# Side-chain requirements of a minibinder against the copper chaperone PCu(A)C

The target was the copper chaperone PCu(A)C from Microbulbifer.

Target sequence: MKKPALSEWILLVSALLFVAKAHAVNPDLRVDGYARETPPGAPMSAAYLSLHNTGAKDLLLEAVELSGSQDGGADLHTTERSEGVSRMRPLKQVAIAAGQQLQMAPGGIHLMIHGLRLRAGELLPLRLVFNDGSSLEVQVPVVGQGTAEKEHHHHHG

Starting minibinder sequence: SEEEERETSEQMFILYMKALEQLKNGEPPTAFEELEKLPYTPEQRKDYEEFKKYYEEEAKKKRQ

Predicted complex (target, then binder):
Amino acid sequence: MKKPALSEWILLVSALLFVAKAHAVNPDLRVDGYARETPPGAPMSAAYLSLHNTGAKDLLLEAVELSGSQDGGADLHTTERSEGVSRMRPLKQVAIAAGQQLQMAPGGIHLMIHGLRLRAGELLPLRLVFNDGSSLEVQVPVVGQGTAEKEHHHHHG
Amino acid sequence: SEEEERETSEQMFILYMKALEQLKNGEPPTAFEELEKLPYTPEQRKDYEEFKKYYEEEAKKKRQ
């Protein structure tokens, strides 16, 4: 046996292609965040991401998807307050300029998580989709209500 | 209508989050004044009653 088998070569090349493709997608974007557990009686929940673009190139977040085979979804929204009334407006995309940070928050931009009930202590797998065709998979912790400050001793992921 | 039901569901979510934020900050729960006015379906009314029970339990925990 003077050379590796053809099947070993094919598996090696395939594994390298998968790894290289995954590692090359948005390496200059740092993503942190959390999701809130779905309160009893609530029709949906929310997630809040912090996206830090450390690269030299602007990014447009075009979609967020729940990873896996689940039927639920995530939608980008912003919260507007006018005359004491809060309203939600869907967003088709959100820009994260080079060197900038986008901070989602309850009174601002957020992800609406629907069709799935979230339980504290779980991880919510998300797939971020950008306008250049790239994507990034992240997992964010699901946290309980009213305890967020005490639960922030460390972050998962 | 389906559209009105969807809008009510979104308002329920907004106002639930407002109520829980008010609880966290020690503020009066004025979100319930708005919640009482929403045009609930019977199923949404049942969900709202469930949230009210949850809110009361969370409020008890905060006082401990």

All structures and outcomes described here were obtained by computation, and none was measured experimentally.

## Contacts in and around the target's P39–M44 loop

The D47→Y mutant was predicted to bind far more weakly than its parent, the starting design. In helix 3 of the binder, aspartate and tyrosine both lay against target G41, so the ring found no new partner, while binder E50 lost its contact with that glycine. These small changes did not explain so large a decline.

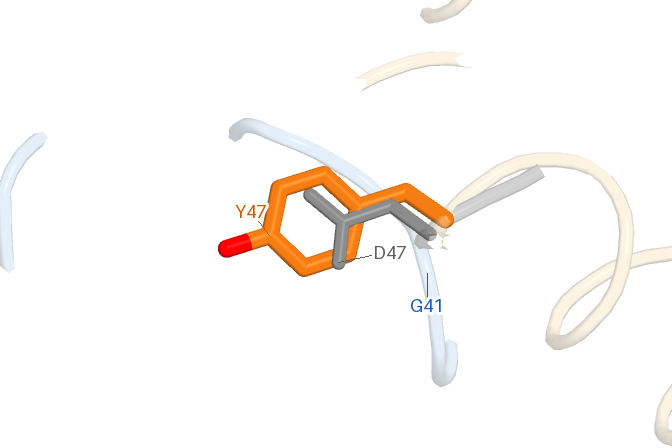
D47→Y beside target G41, with the old side chain in gray, the new one in orange and the target in blue. Only one of the repeated predictions is pictured each time, with dashes for its possible hydrogen bonds; the text counts only contacts that most of the models share.

The binder bearing M17→Y performed like the parent in the predictions. Methionine, in helix 1, had touched only target R36, whereas tyrosine also reached P39, S45 and A46 and hydrogen-bonded to the backbone of E37 and A46. Binder F13 gained target H110 and M112, but binder S9 left target P43. The richer network brought no net benefit, and methionine was retained.

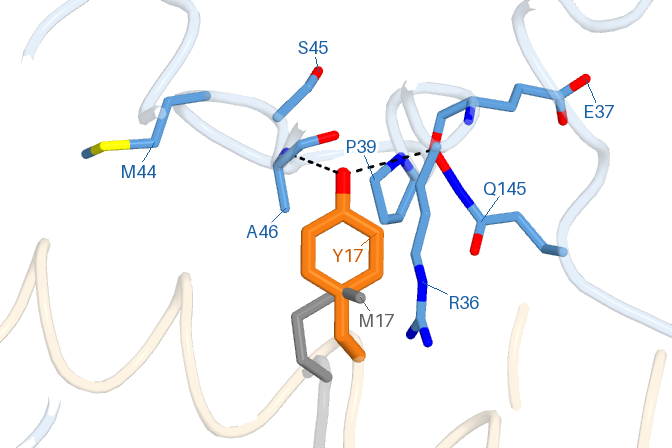
M17→Y among target residues including R36, E37, P39, S45 and A46.

In the Y54→R mutant, modelled recognition of the target was far poorer than in the parent. The helix 3 tyrosine had covered target P39, P40 and Q145; arginine kept only P40, although binder F13 picked up target M112. A flexible, charged chain was probably a poor substitute for an aromatic face against proline rings.

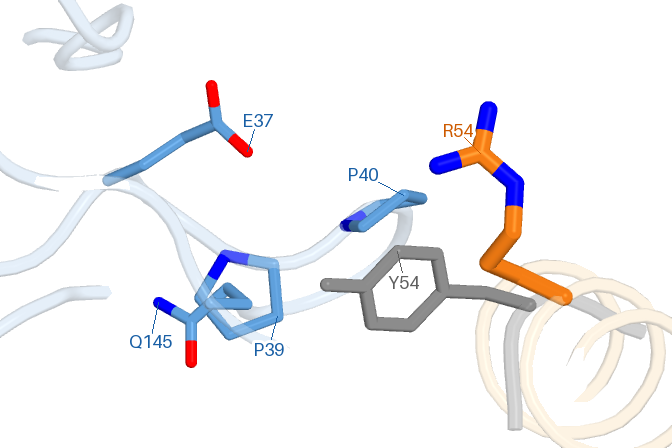
Y54→R with target E37, P39, P40 and Q145.

With F13→D + K24→L + P39→N, the binder was expected to hold the target far more loosely, and it could not be placed reliably. In the parent's helix 1, F13 had rested on target M44, S45, A46 and M88, and K24 had formed a salt bridge with target E149. The binder's own P39, in a loop, had made no lasting contact. Putting a charge against a methionine-rich patch was a plausible cause, but the edits were not separated.

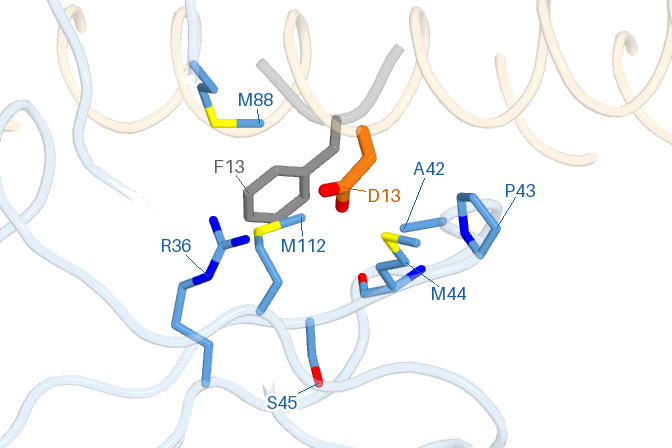
F13→D with nearby target residues, including M44, S45, M88 and M112.

The D47→L mutant was predicted to bind more strongly than the parent. Leucine still lay on target G41, while binder F13 gained target M112 and binder E50 withdrew from target P40 and G41. A nonpolar side chain may have suited the exposed glycine backbone in this setting, although the contacts did not establish the reason. This mutant became the parent.

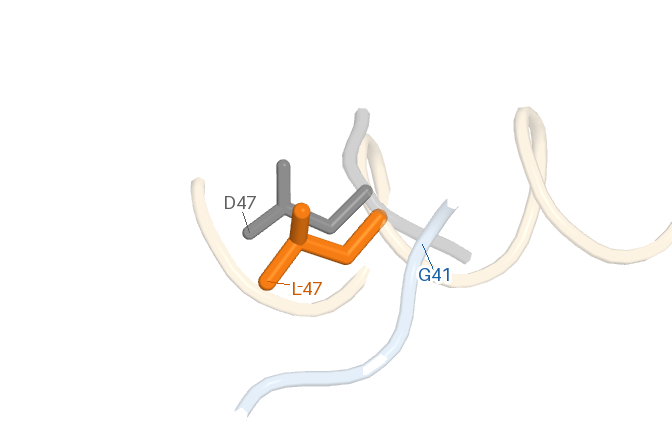
D47→L next to target G41.

## Helix 1 at target P43 and M44, and the distal part of helix 3

The binder carrying S9→W + E34→H + Y54→W underperformed the parent in the calculations, and its pose shifted. W9 touched target P43 as serine had, and position 34 in helix 2 remained without a stable partner. W54 spanned target P39, P40 and Q145, where this parent's tyrosine met only P40. Binder E10 gained a hydrogen bond to the backbone of target M88, E21 a salt bridge with target R36, and F13 a contact with target H110, while M17 lost target P39. The additions did not amount to a better fit, and no single edit could be blamed.

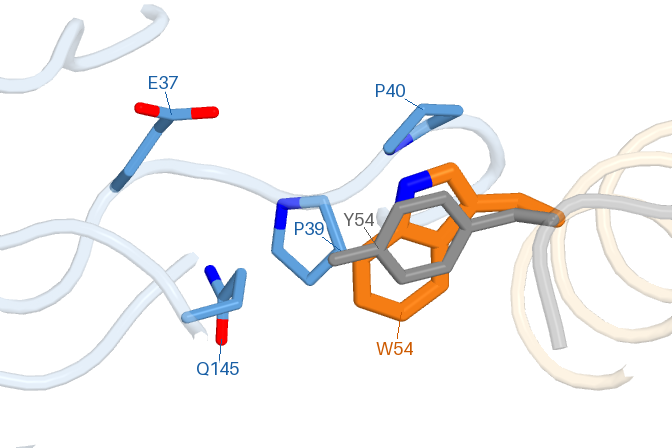
Y54→W with target E37, P39, P40 and Q145.

With S9→Y alone, predicted recognition was poorer than in the parent. Tyrosine met the same target P43 as serine, and binder E50 regained target G41. The contacts offered no clear explanation, though a large ring may have been awkward at this helix 1 position.

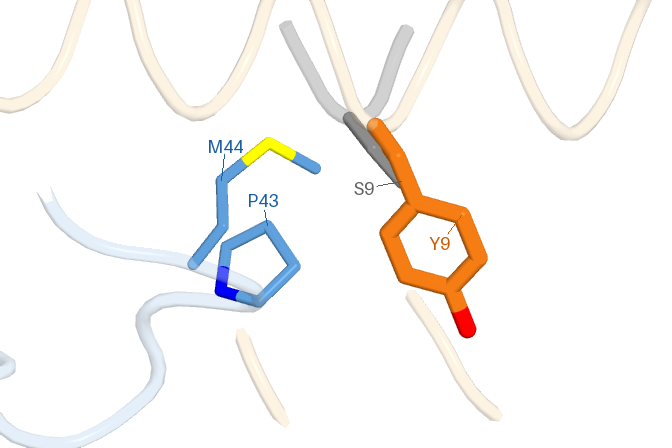
S9→Y beside target P43 and M44.

As for E5→R + E10→Y + F13→Y, this mutant was computed to bind more tightly than the parent. Position 5 made no persistent contact before or after. Y10 kept the glutamate's contacts with target M44 and M88 and added H77, while Y13 retained target M44, S45, A46 and M112 but gave up M88. Binder E50 returned to target P40 and G41, whereas I14 lost target S86 and M17 lost target P39. An aromatic ring at position 10 plausibly suited the methionines and histidine better than a carboxylate, but the gain belonged to the set. All three edits were carried into the new parent.

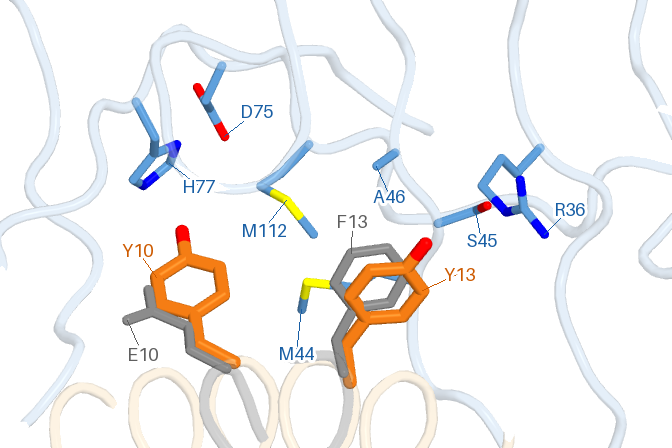
F13→Y and E10→Y with target residues including M44, S45, A46, H77 and M112.

The Y55→F mutant was expected to bind on par with the parent. Neither ring at this helix 3 position engaged the target consistently, which was presumably why the hydroxyl was dispensable. The edit was not kept.

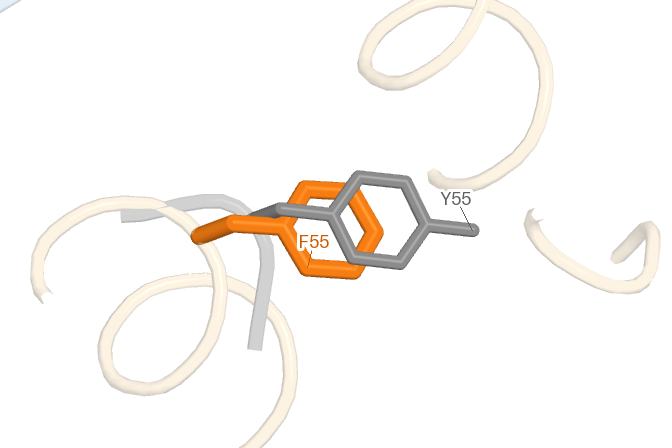
Y55→F, with no target residue near enough to be drawn.

## Helices 1 and 3 along target P40–M44

The binder bearing K24→Y + E50→I + F51→L fell far below the parent in the predictions and adopted a shifted pose. K24 had no regular partner in this parent, whereas Y24 reached target Q145 and G146. I50 lost the glutamate's hold on target P40 and G41, and L51 settled on G41, where phenylalanine had only grazed that pair. Binder S9 and M12 both left target P43, Y13 exchanged target S45 for A42 and P43, and Q11 met target M88. Disturbing the fit around the loop probably cost more than the new contacts returned.

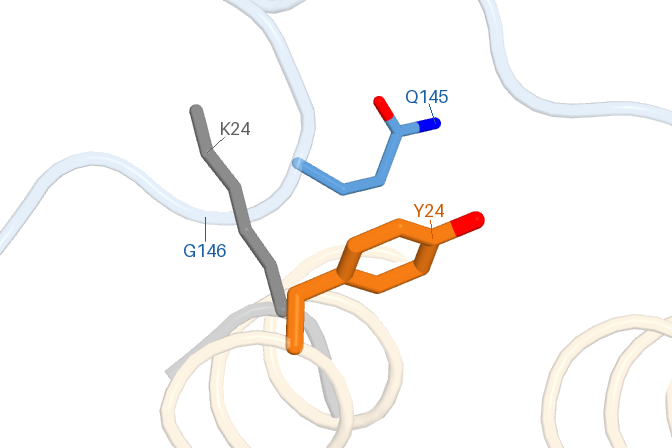
K24→Y near target Q145 and G146, with the old binder laid onto the new pose.

In the M12→F mutant, computed recognition was far poorer than in the parent, and no dependable binding mode emerged. Methionine had lain against target P43 from helix 1. Since this edit stood alone, it suggested that the site accepted a slender, flexible chain but not a rigid ring, whether through crowding of the target loop or of the binder's own helices.

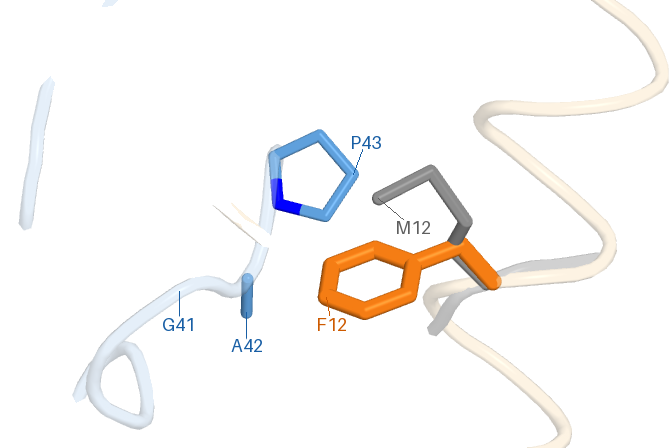
M12→F near target G41, A42 and P43, with the mutant laid onto the parent's pose.

With S9→Q + L47→D + Y54→F, the binder was predicted to hold the target more loosely. Q9 added target M44 to the existing P43 contact, D47 stayed on target G41, and F54 stayed on target P40. Binder I14 also gained target S86 and R87. As nothing was visibly lost, the contacts did not account for the decline.

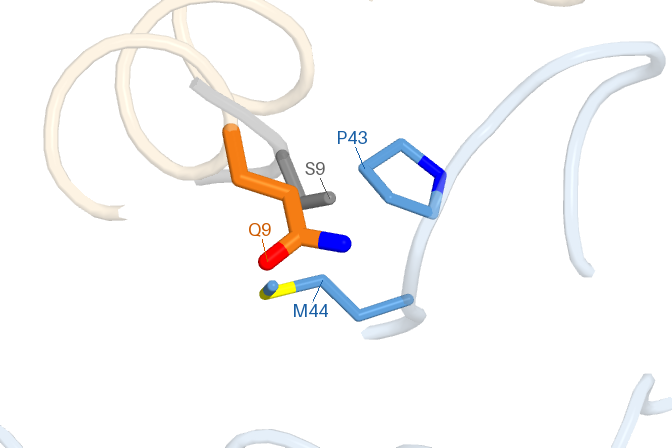
S9→Q beside target P43 and M44.

The Y10→L + Y16→T + E50→F mutant was expected to bind far more weakly than the parent, and its position on the target was uncertain. Y10 had covered target M44, H77 and M88, and E50 had touched target P40 and G41. Y16 had lain over target G41 and A42, with a hydrogen bond to the glycine backbone. Removing both helix 1 rings may have stripped away too much packing surface, although a contribution from F50 could not be excluded.

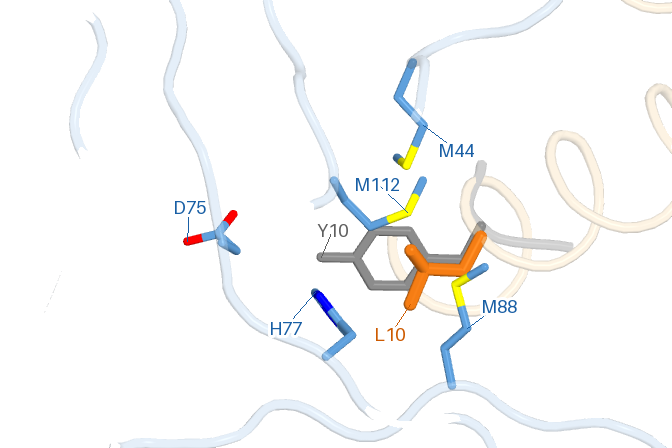
Y10→L with target M44, D75, H77, M88 and M112.

The binder with L47→Y performed far worse than the parent in the modelling. Tyrosine simply replaced leucine against target G41, so the contacts again left the penalty unexplained. Tyrosine at this position had now fared badly in two different parents.

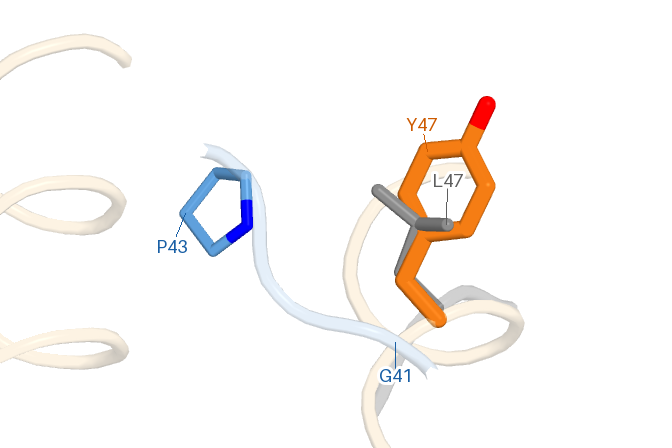
L47→Y beside target G41 and P43.

In the L47→D mutant, predicted recognition was about equal to that of the parent. Aspartate kept the contact with target G41, and binder Y13 gained target M88. The earlier advantage of leucine therefore seemed to depend on the surrounding sequence. The result also pointed to Q9, F54 or the combination, rather than D47 alone, as the liability in S9→Q + L47→D + Y54→F. Leucine stayed in the parent.

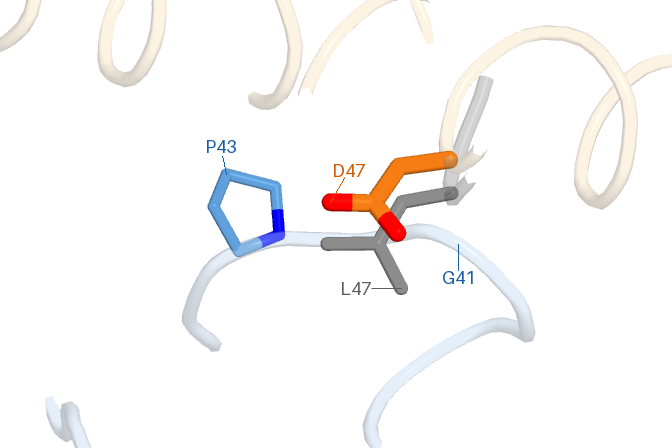
L47→D beside target G41 and P43.

## The target's methionine patch and the adjoining loop

As for Y13→L, the mutant was computed to bind more loosely than the parent. Leucine kept target M44, S45 and A46 but traded M112 for P39. Its neighbours were also affected: binder Y10 lost target M44 and H77, and I14 lost target M88. An aromatic ring at position 13 thus appeared to help seat this whole stretch of helix 1.

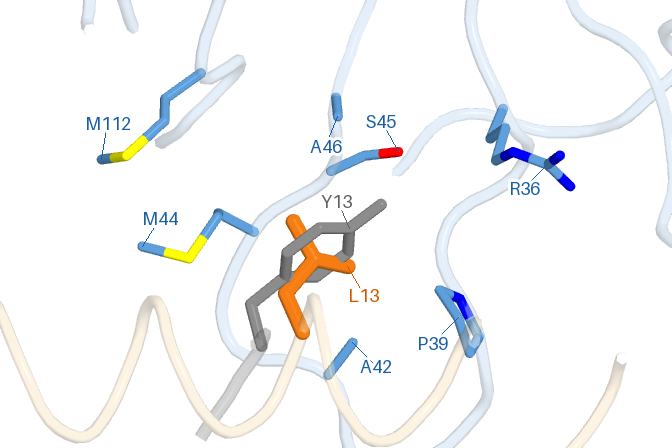
Y13→L among target residues including P39, M44, S45, A46 and M112.

The Y16→F + L47→W + E50→T mutant was predicted to bind about as well as the parent and was not adopted. F16 remained over target G41 and A42 without the backbone hydrogen bond, W47 extended from target G41 to P43, and T50 preserved the contacts with target P40 and G41. The hydrogen bond was apparently dispensable in this combination. Tolerance of tryptophan also argued against bulk alone as the problem with tyrosine at position 47.

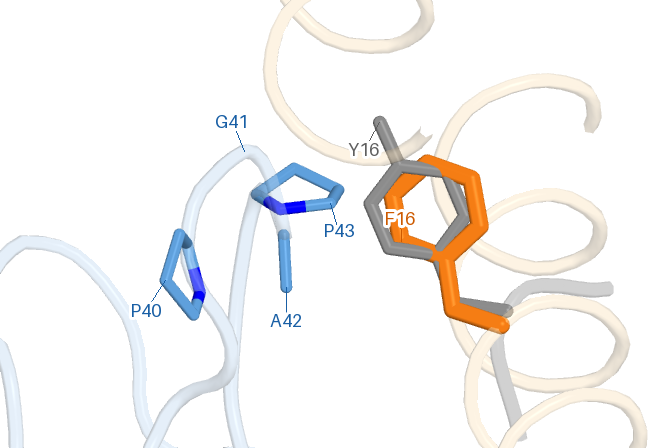
Y16→F with target P40, G41, A42 and P43.

The binder bearing E50→W underperformed the parent in the predictions. Tryptophan touched target P40 and G41 just as glutamate had, but binder Y10 lost target H77 and I14 lost target M88. The large ring on helix 3 may have eased helix 1 away from its site.

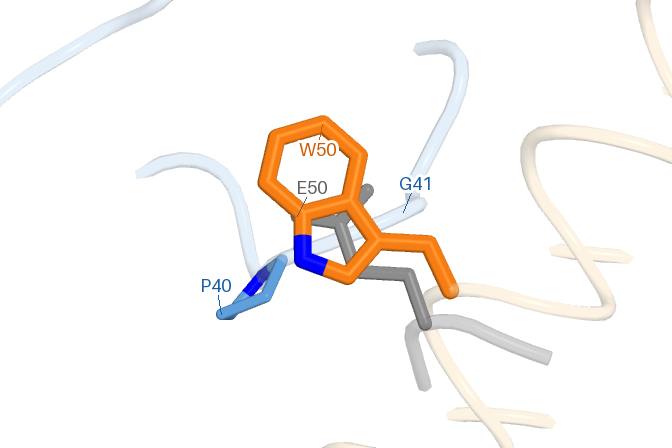
E50→W beside target P40 and G41.

In the M12→F + I14→S + M17→E mutant, modelled recognition was far poorer than in the parent, and no trustworthy complex was obtained. The original side chains had rested on target P43, M88 and R36, respectively. M12→F had been similarly damaging alone, so little could be inferred about the other edits, except that placing glutamate near the target arginine did not rescue this combination.

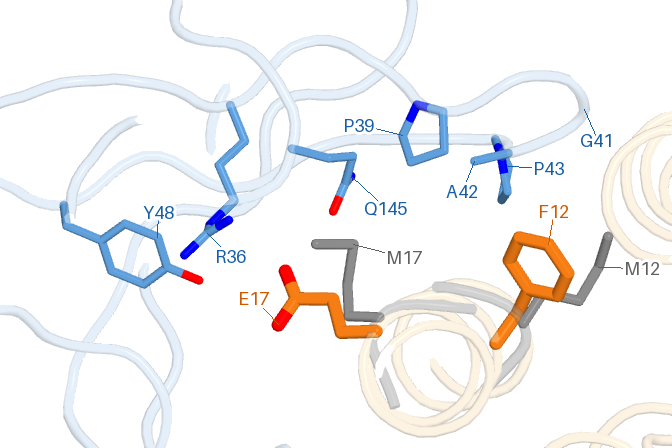
M12→F and M17→E with target residues including R36, P39, G41, A42 and P43.

## The interface as a whole

The best design was E5→R + E10→Y + F13→Y + D47→L. It was predicted to bind far better than the starting design, and its interface was modelled with confidence.

Final sequence: SEEERRETSYQMYILYMKALEQLKNGEPPTAFEELEKLPYTPEQRKLYEEFKKYYEEEAKKKRQ

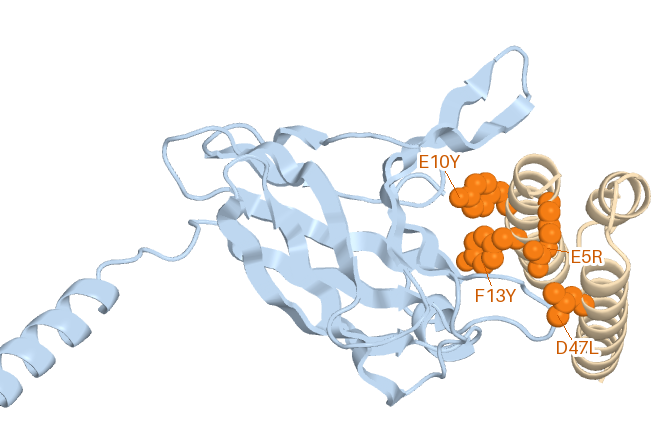
The whole final complex, with the target in pale blue, the binder in pale orange and the side chains that differ from the start as orange spheres.

The predictions favored a binder whose helix 1 laid aromatic rings on the target's methionine-rich surface, with Y10 against target M44, H77 and M88, and Y13 against target M44, S45, A46 and M112. Nonpolar chains flanked them, with M12 on target P43, I14 on target M88 and M17 on target R36, although tyrosine served equally at position 17. Serine was preferred at position 9, where every mutant with a larger residue fared worse, though only tyrosine was tested alone.

Around target P40–A42, the predictions favored keeping rings at binder positions 16 and 54, with tyrosine the best supported at 54. Position 47 accepted leucine or, in the later parent, aspartate, and position 50 accepted glutamate or, in one combination, threonine. The clearest substitutions to avoid were phenylalanine at 12, tyrosine at 47 and arginine at 54, followed by tyrosine at 9, leucine at 13 and tryptophan at 50. Additional contacts were by themselves a poor guide, and the favored designs kept helix 1 seated on the methionines while preserving the fit around the proline-rich loop.